# Designing a minibinder against a SnoaL-like domain

We begin with a proline. It sits in a loop of our target, a SnoaL-like domain-containing protein, between an arginine and an aspartate. Its rigid ring offers a small nonpolar surface with a charged neighbor on each side, and this loop, together with a nearby helix, forms the site for our 92-residue helical minibinder.

Here is the target: MDASGLHRVPDGPVRRMLAAANRHDLEAMVSEFAEDYRNTTPVHPARSFTGSAQVRKNWTALFTGLPDLALTVHDAATGPDGKIWLEWSNRGTRPDGSVQRAAGVSILTVRDDRIAAAQFYLEPVDRDSGDVDDAISEALHGTAGGDRP

And here is the starting binder: LSERVKELVSAAMKSPEGAEALLKYVEENEPTLEDSEFMHKSIKAIIKYHKVLNKVFGEDPRTTETIKLNEKTLKIVSKKLKKERKKHGVPN

The predicted pose of the binder on its target:
């Protein structure tokens, strides 16, 4: 029925935000964030930011570059501390016709019926990265900016 | 749709060097109707996207150069596409 999986998300600003994003309704989406919203990306800490103004900038670019961008919630839960946990993915078509895909987990804090903070663990889906044996080998050898012949 | 054109369009999205390579290609070749339609649609989207990047995140010289080069390519492709549509009886 709801192919986007939004029914899995508790009623509130997170569900409303995702629904607005799937309509590409930028202002409705941004309105669900606190003005001083804190966004954390622990795997890429330099990408962390504060403020719903940055949310607006980011999603303006995303909706323009990926006019068919769609978000899918695979599972959601409320933790014992009241945070909302989402397992979700997104997909869109870039201007050159190639496909953008990302998947992962977001952990969101709601305060005063607005999204006050989130931690994002989303990564591009890499269909060409090799198997699990390759992944273990790479982890053991390190990949710090290496050049490969 | 030719693989060469797909590769050139992808490069034109990513860098001014790629945008220059696509421009050179359309200056030196007569793409098919299908390739011209794809290039016209894709280059318009690429220009729009990069203009939004400059507006939202502040002007970046490489982004601006990418826009300028792709605007040149769009002019050439638009002319060739209009000519090809007239030859094939397709309304503009």
């Amino acid at each position: 029925m709801d192919a986007s999986g939004l029914h899995r998300v508790p009623d509130g600003p997170v569900r409303r935000m995702l629904a607005a994003a799937n309509r590409h309704d930028l202002e409705a989406m941004v309105s669900e964030f606190a003005e001083d919203y804190r966004n954390t990306t622990p795997v890429h800490p330099a990408r962390s930011f504060t403020g719903s103004a940055q949310v607006r900038k980011n999603w303006t670019a995303l909706f323009t570059g990926l006019p068919d961008l769609a978000l899918t919630v695979h599972d959601a839960a409320t933790g014992p501390d009241g945070k909302i946990w989402l397992e979700w993915s997104n997909r869109g078509t870039r201007p050159d016709g190639s496909v953008q895909r990302a998947a992962g987990v977001s952990i969101l804090t709601v305060r005063d019926d607005r999204i006050a903070a989130a931690q994002f663990y989303l990564e591009p889906v890499d269909r060409d990265s090799g198997d699990v044996d390759d992944a273990i080998s790479e982890a053991l050898h390190g990949t710090a900016g290496g050049d490969r012949p | 749709l030719s693989e060469r054109v797909k590769e050139l369009v992808s490069a034109a999205m990513k860098s001014p060097e790629g945008a220059e390579a696509l421009l050179k290609y359309v200056e030196e070749n007569e793409p098919t109707l299908e390739d011209s339609e794809f290039m016209h649609k894709s280059i318009k989207a690429i220009i729009k996207y990069h203009k939004v990047l400059n507006k939202v995140f502040g002007e970046d010289p490489r982004t601006t150069e990418t826009i300028k080069l792709n605007e040149k390519t769009l002019k050439i492709v638009s002319k060739k596409l209009k000519k090809e549509r007239k030859k094939h009886g397709v309304p503009n």

Every structure and every verdict on binding here is computed, and none is measured.

The proline is target P95, flanked by R94 and D96. Binder helix 1 meets this loop through V9, S10 and M13. Binder helix 3 reaches P95 through A45, then lies along the target helix, from G65 back to K57. All changes are in the binder, and each variant is built on and compared with the best design so far, which we call the reference.

## L53V and V56L

Both positions are in helix 3. L53 only grazes target A61, while V56 rests against target K57 and T60. Our annotation for the pair: probably a worse binder, by prediction.

V53 has no lasting contact. L56 touches target T60 and A61 and makes a backbone hydrogen bond to target K57. The longer leucine may shift how the helices meet, or the shorter valine may leave a gap. We keep the starting design.

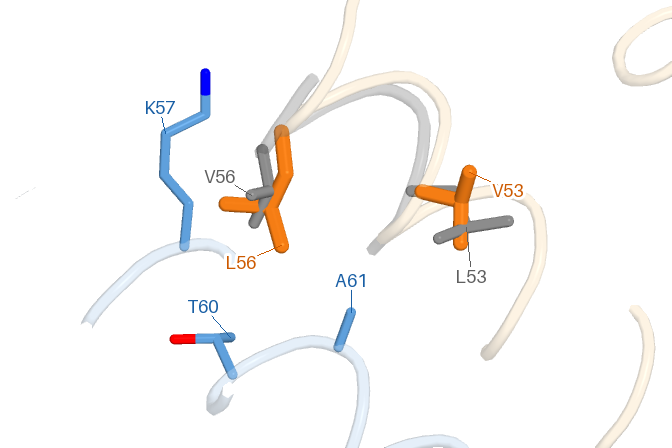
Binder V56L and L53V near target K57, T60 and A61; in the close-ups, old side chains are gray, new ones orange and target residues blue. Only one of the repeated predictions is pictured each time, with dashes for its possible hydrogen bonds; only those that persist from model to model count as bonds in the text.

## V9A and K48V

V9, in helix 1, leans on target D96, and K48, in helix 3, lies against target T64. For this binder, the two changes are predicted to hinder binding severely.

Both replacements are shorter, and both now only brush their partners. The variant probably loses packing at the loop and the helix at once, so we drop it.

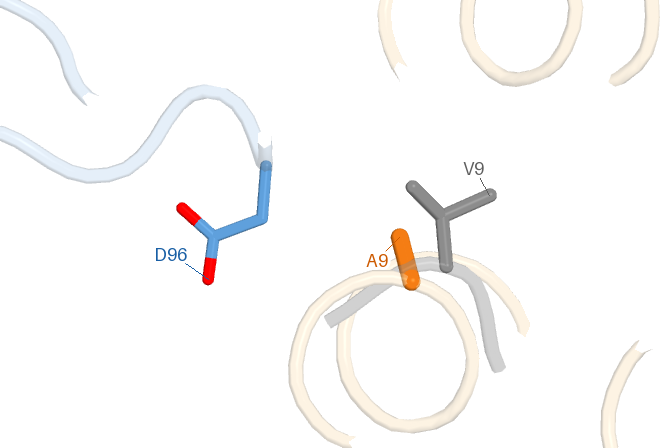
Binder V9A beside target D96.

## S10A and T66I

S10, in helix 1, touches target D96 and hydrogen-bonds to it. T66, in helix 4, makes no lasting target contact. With these changes, the modeled hold of the binder on the target loosens.

A10 still touches D96 but has no hydroxyl to offer, and I66 stays off the interface. It is tempting to blame the lost hydrogen bond, but T66I could also matter through the binder's own fold. The reference stands.

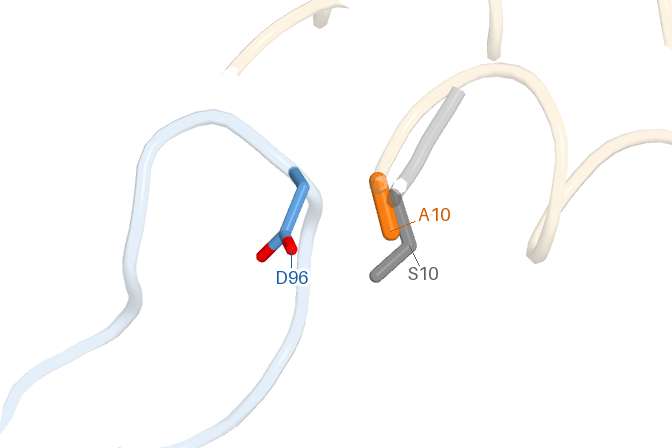
Binder S10A beside target D96.

## M13I and I46L

M13 reaches from helix 1 across target R94, P95 and D96. I46, in helix 3, just skims P95. Predicted affinity following these changes decreases.

L46 sits more fully against P95, but I13 no longer reaches R94. A long, flexible methionine may drape over this loop better than a branched isoleucine, though the pair doesn't separate the two effects. We keep neither change.

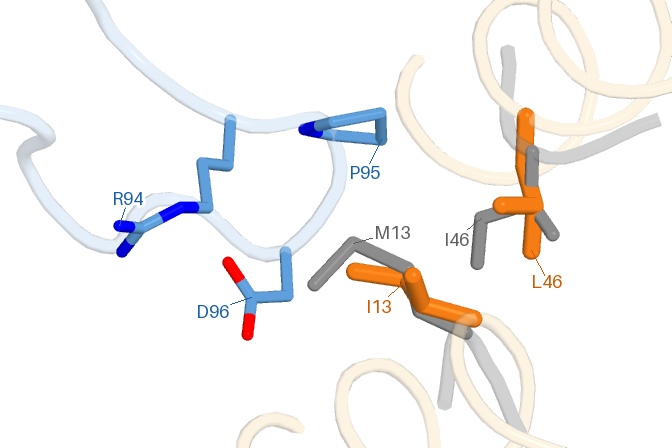
Binder M13I and I46L around target R94, P95 and D96.

## V9Y and S42I

We return to V9, against target D96, and pair it with S42, which lightly touches target P95 from helix 3. Here is the predicted consequence: binding worsens greatly.

The binder can no longer be placed reliably, so we have no new contacts to read. Both side chains grow, and crowding at the loop is a plausible cause. We set the variant aside.

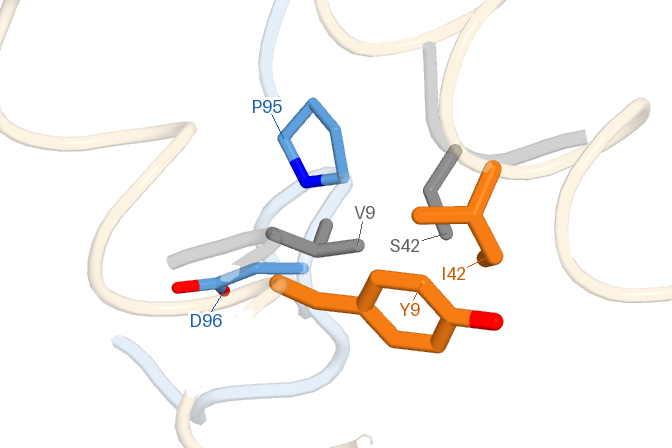
Binder V9Y and S42I near target P95 and D96.

## S42V and F57H

S42 sits at the edge of target P95, while binder F57, further along helix 3, lies against target K57 and A61. When these changes are modeled, the complex is strongly destabilized.

Its arrangement is uncertain. Valine removes a hydroxyl beside the loop, and histidine puts a smaller, more polar ring against the target helix. Either might be costly, and the reference stays.

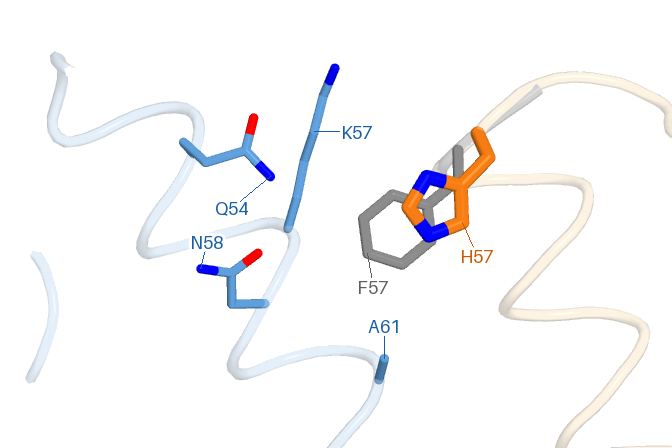
Binder F57H near target Q54, K57, N58 and A61, with the variant laid onto the earlier design's pose.

## V9I and S10N

These neighbors in helix 1 both touch target D96, with S10 supplying a hydrogen bond. The computed verdict: probably a much worse binder.

No dependable docking emerges. Each change adds only a little bulk, which hints that space around D96 is tight. Neither is kept.

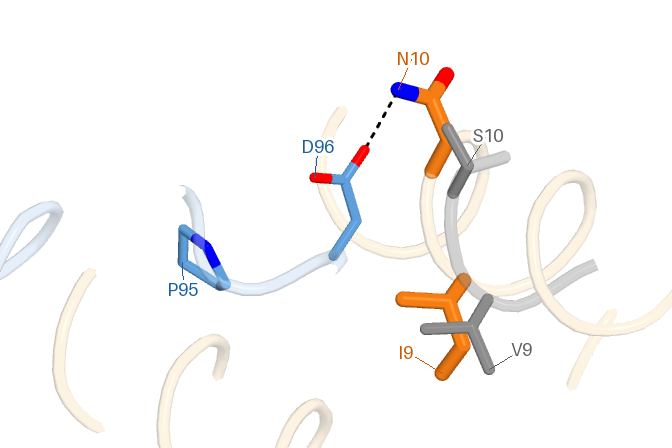
Binder S10N and V9I near target P95 and D96.

## V9I and S42V

Now we combine two changes we have seen with other partners, replacing V9 at target D96 and S42 at the rim of target P95. For this binder, the combination is expected to hinder binding badly.

Again the binder's position is unresolved. Crowding at the loop would fit, but neither change has been tested alone. We stay with the starting design.

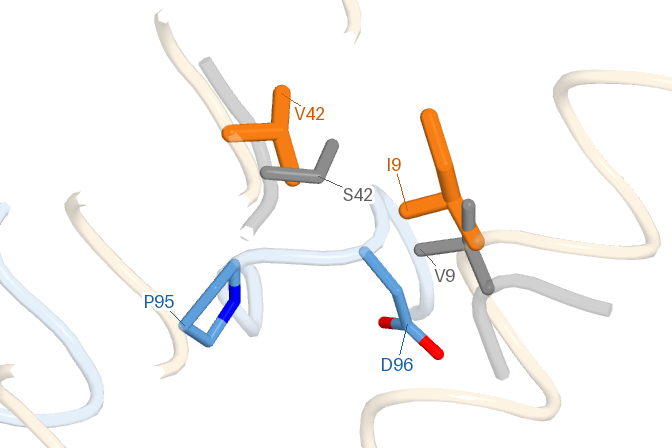
Binder V9I and S42V near target P95 and D96.

## S42P and V56T

S42 grazes target P95, and V56 rests on target K57 and T60. With this pair, the predicted grip on the target loosens.

P42 skims both P95 and D96, and T56 keeps target K57 but loses T60. Threonine has roughly valine's shape with a hydroxyl in place of a methyl, so it may offer too little nonpolar surface. Proline may also strain helix 3. The reference is unchanged.

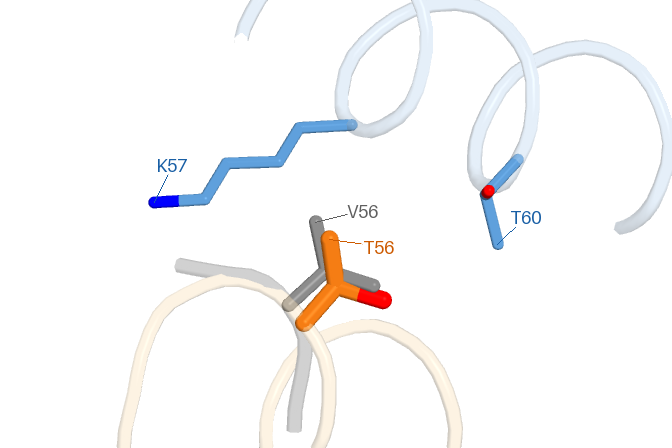
Binder V56T beside target K57 and T60.

## F38R and A45E

In helix 3, F38 brushes target D96, and A45 sits against target P95. Computed affinity following these changes falls sharply.

Arginine might seem a natural partner for aspartate, but the model gives no trustworthy complex in which to check. Pressing a charged glutamate onto the proline ring could be costly, as could losing the phenylalanine. We discard both.

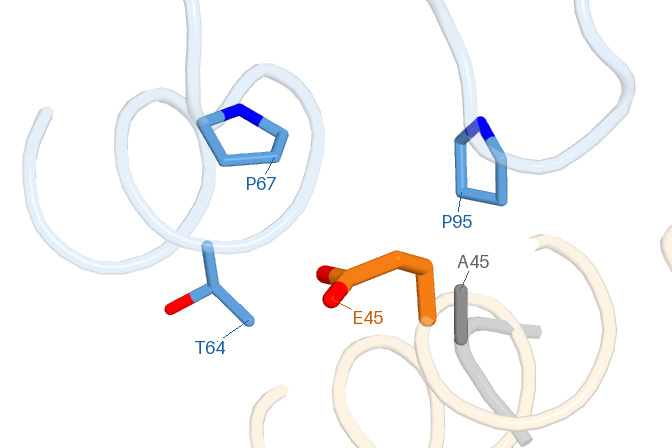
Binder A45E near target T64, P67 and P95.

## A45L and E71K

Again we change A45, on target P95, this time with E71, a helix 4 residue with no lasting target contact. For this pair, the prediction is that binding improves.

L45 touches target P67 as well as P95, while K71 stays clear of the target. Elsewhere, binder V52 gains target T60, and binder Y49 loses target T64. Leucine plausibly suits the two nonpolar rings, although the charge reversal at 71 may contribute. This variant becomes the reference.

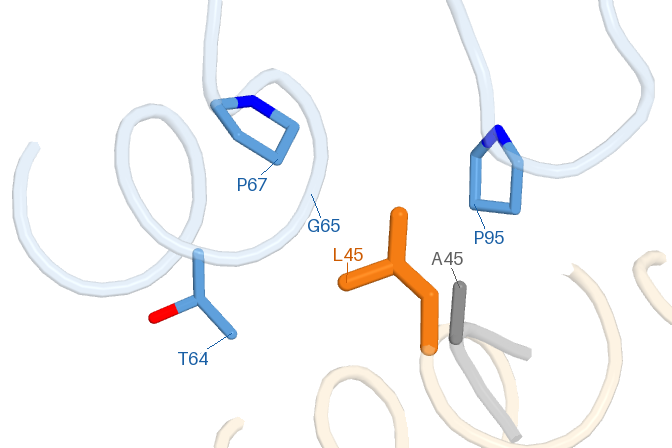
Binder A45L near target T64, G65, P67 and P95.

## M13Q and F57M

M13 spans target R94, P95 and D96, and in this reference binder F57 rests on target K57. When we model these changes, the complex is greatly destabilized.

We cannot say with confidence where the binder sits. Glutamine has about methionine's length but is polar, and methionine lacks phenylalanine's flat ring, so packing may suffer at both ends of the site. Neither change goes forward.

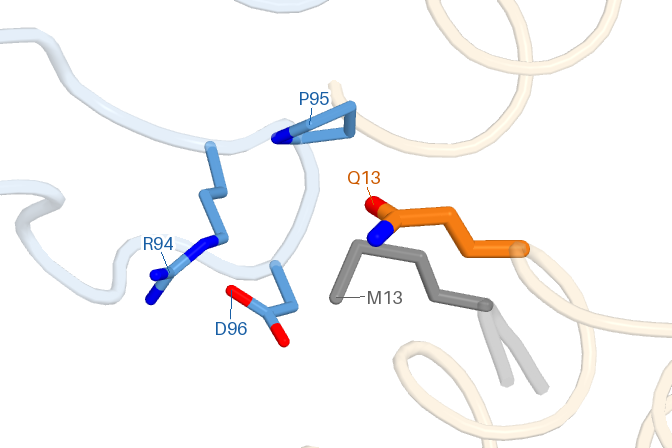
Binder M13Q near target R94, P95 and D96.

## S10G and S36A

S10 hydrogen-bonds to target D96, while S36, in helix 3, has no persistent target contact. Our annotation, from the prediction: probably a better binder.

G10 only grazes D96, and A36 remains off the interface. So that hydrogen bond is dispensable here, and we should be wary of blaming its loss for the S10A and T66I result. The contacts don't explain the gain, though alanine may steady helix 3. Both changes join the reference.

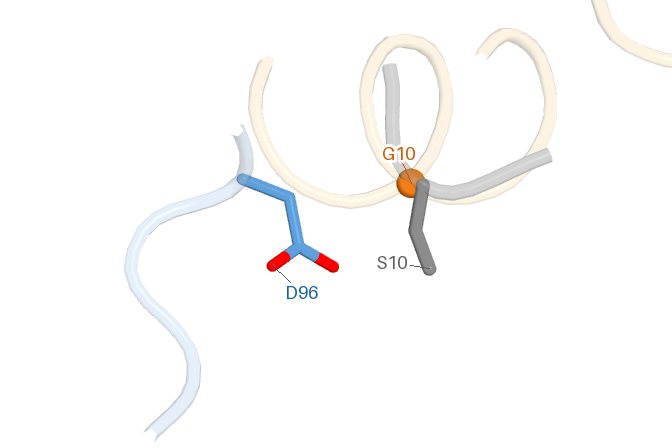
Binder S10G beside target D96.

## L45A and Y49L

L45 touches target P67 and P95. One helical turn along, Y49 lies against target T64, G65 and P95 in the current reference. For this binder, the two changes are predicted to help binding.

A45 keeps P95 but gives up P67, L49 keeps the tyrosine's partners, and binder V52 loses target A61. Contacts are lost, yet the prediction improves. Perhaps the smaller pair seats helix 3 more comfortably, but we cannot credit either change alone. This is our new reference.

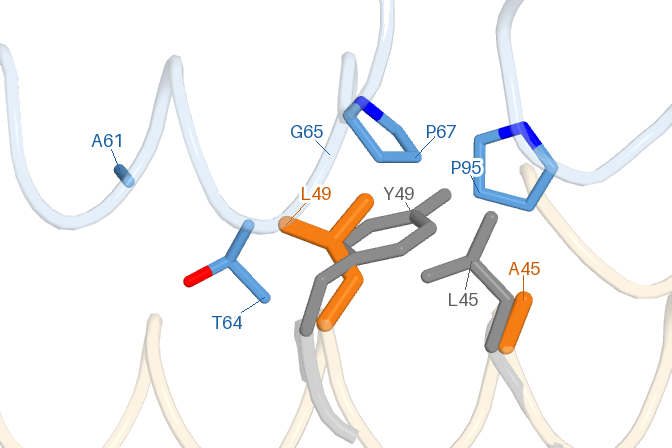
Binder Y49L and L45A near target A61, T64, G65, P67 and P95.

## G10S and E84L

G10 makes only glancing contact with target D96, and E84, in helix 4, makes no lasting target contact. With these changes, the predicted hold on the target is essentially unchanged.

S10 recovers its packing and its hydrogen bond to D96, and L84 stays away from the interface. An exposed hydrogen bond may gain little over the bonds to water it replaces. We keep G10 and E84.

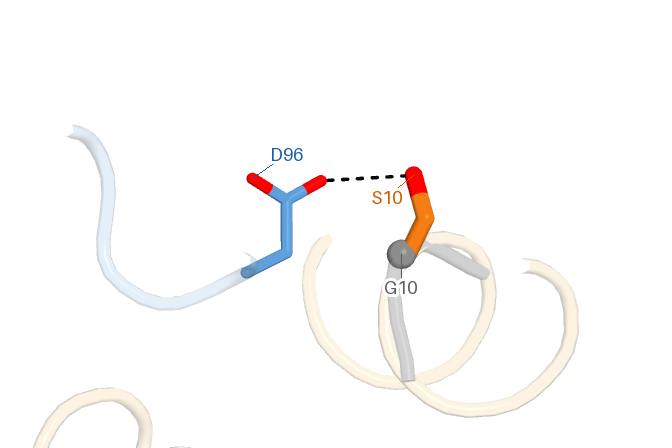
Binder G10S beside target D96.

## L53V and F57Y

L53 skims target A61, and binder F57 lies against target K57 and A61. Predicted affinity following these changes is about maintained.

V53 loses its contact. Y57 keeps target K57, gives up A61, and hydrogen-bonds to target N58, including its backbone. These polar gains may simply offset the lost packing. L53V is evidently tolerated here, which casts some suspicion on V56L in the earlier pairing. The reference stays.

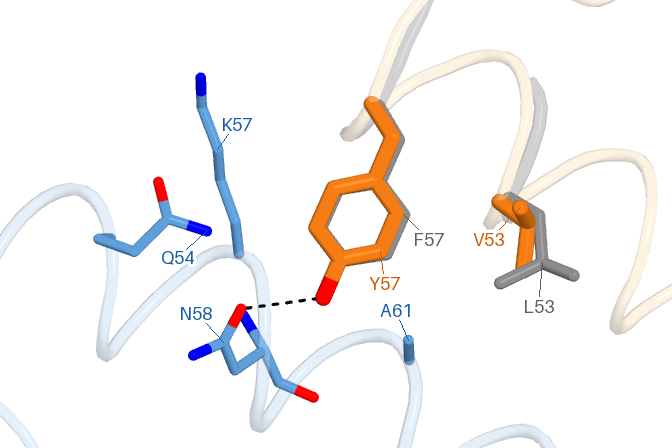
Binder F57Y and L53V near target Q54, K57, N58 and A61.

## What this target wants

The best design overall is the one produced by L45A and Y49L. It differs from the start by S10G, S36A, Y49L and E71K, and it is predicted to bind far better, with a confidently modeled interface.

Its sequence is: LSERVKELVGAAMKSPEGAEALLKYVEENEPTLEDAEFMHKSIKAIIKLHKVLNKVFGEDPRTTETIKLNKKTLKIVSKKLKKERKKHGVPN

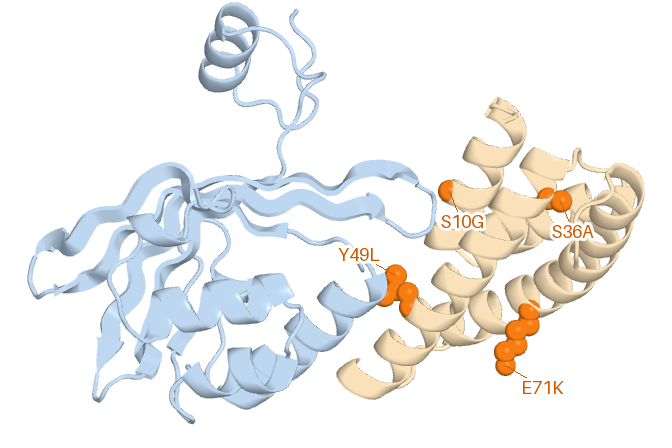
The whole final complex, with the target pale blue, the binder pale orange and the side chains that differ from the start as orange spheres.

Because changes always come in pairs, our lessons about single positions are inferences. At the target loop, the predictions favor close, mostly nonpolar packing. Binder M13 spans R94 to D96, V9 and F38 rest on D96, and A45 and I46 meet P95. Binder S42 now hydrogen-bonds to the backbone of P95. Position 10 accepts glycine or serine, and position 45 alanine or leucine, with alanine favored alongside L49.

Along the target helix, the predictions favor leucine at binder 49, bridging T64 and G65 to P95, with binder K48 against T64. Valines at binder 52 and 56 cover target T64, T60 and K57, and binder 57 does best with phenylalanine or tyrosine.

The predictions argue against resizing V9, placing branched nonpolar side chains or proline at 42, replacing M13 or V56, putting histidine or methionine at 57, and introducing charges at 38 and 45 together. Above all, they favor side chains that fit the loop and helix snugly, and an extra hydrogen bond is no guarantee of a gain.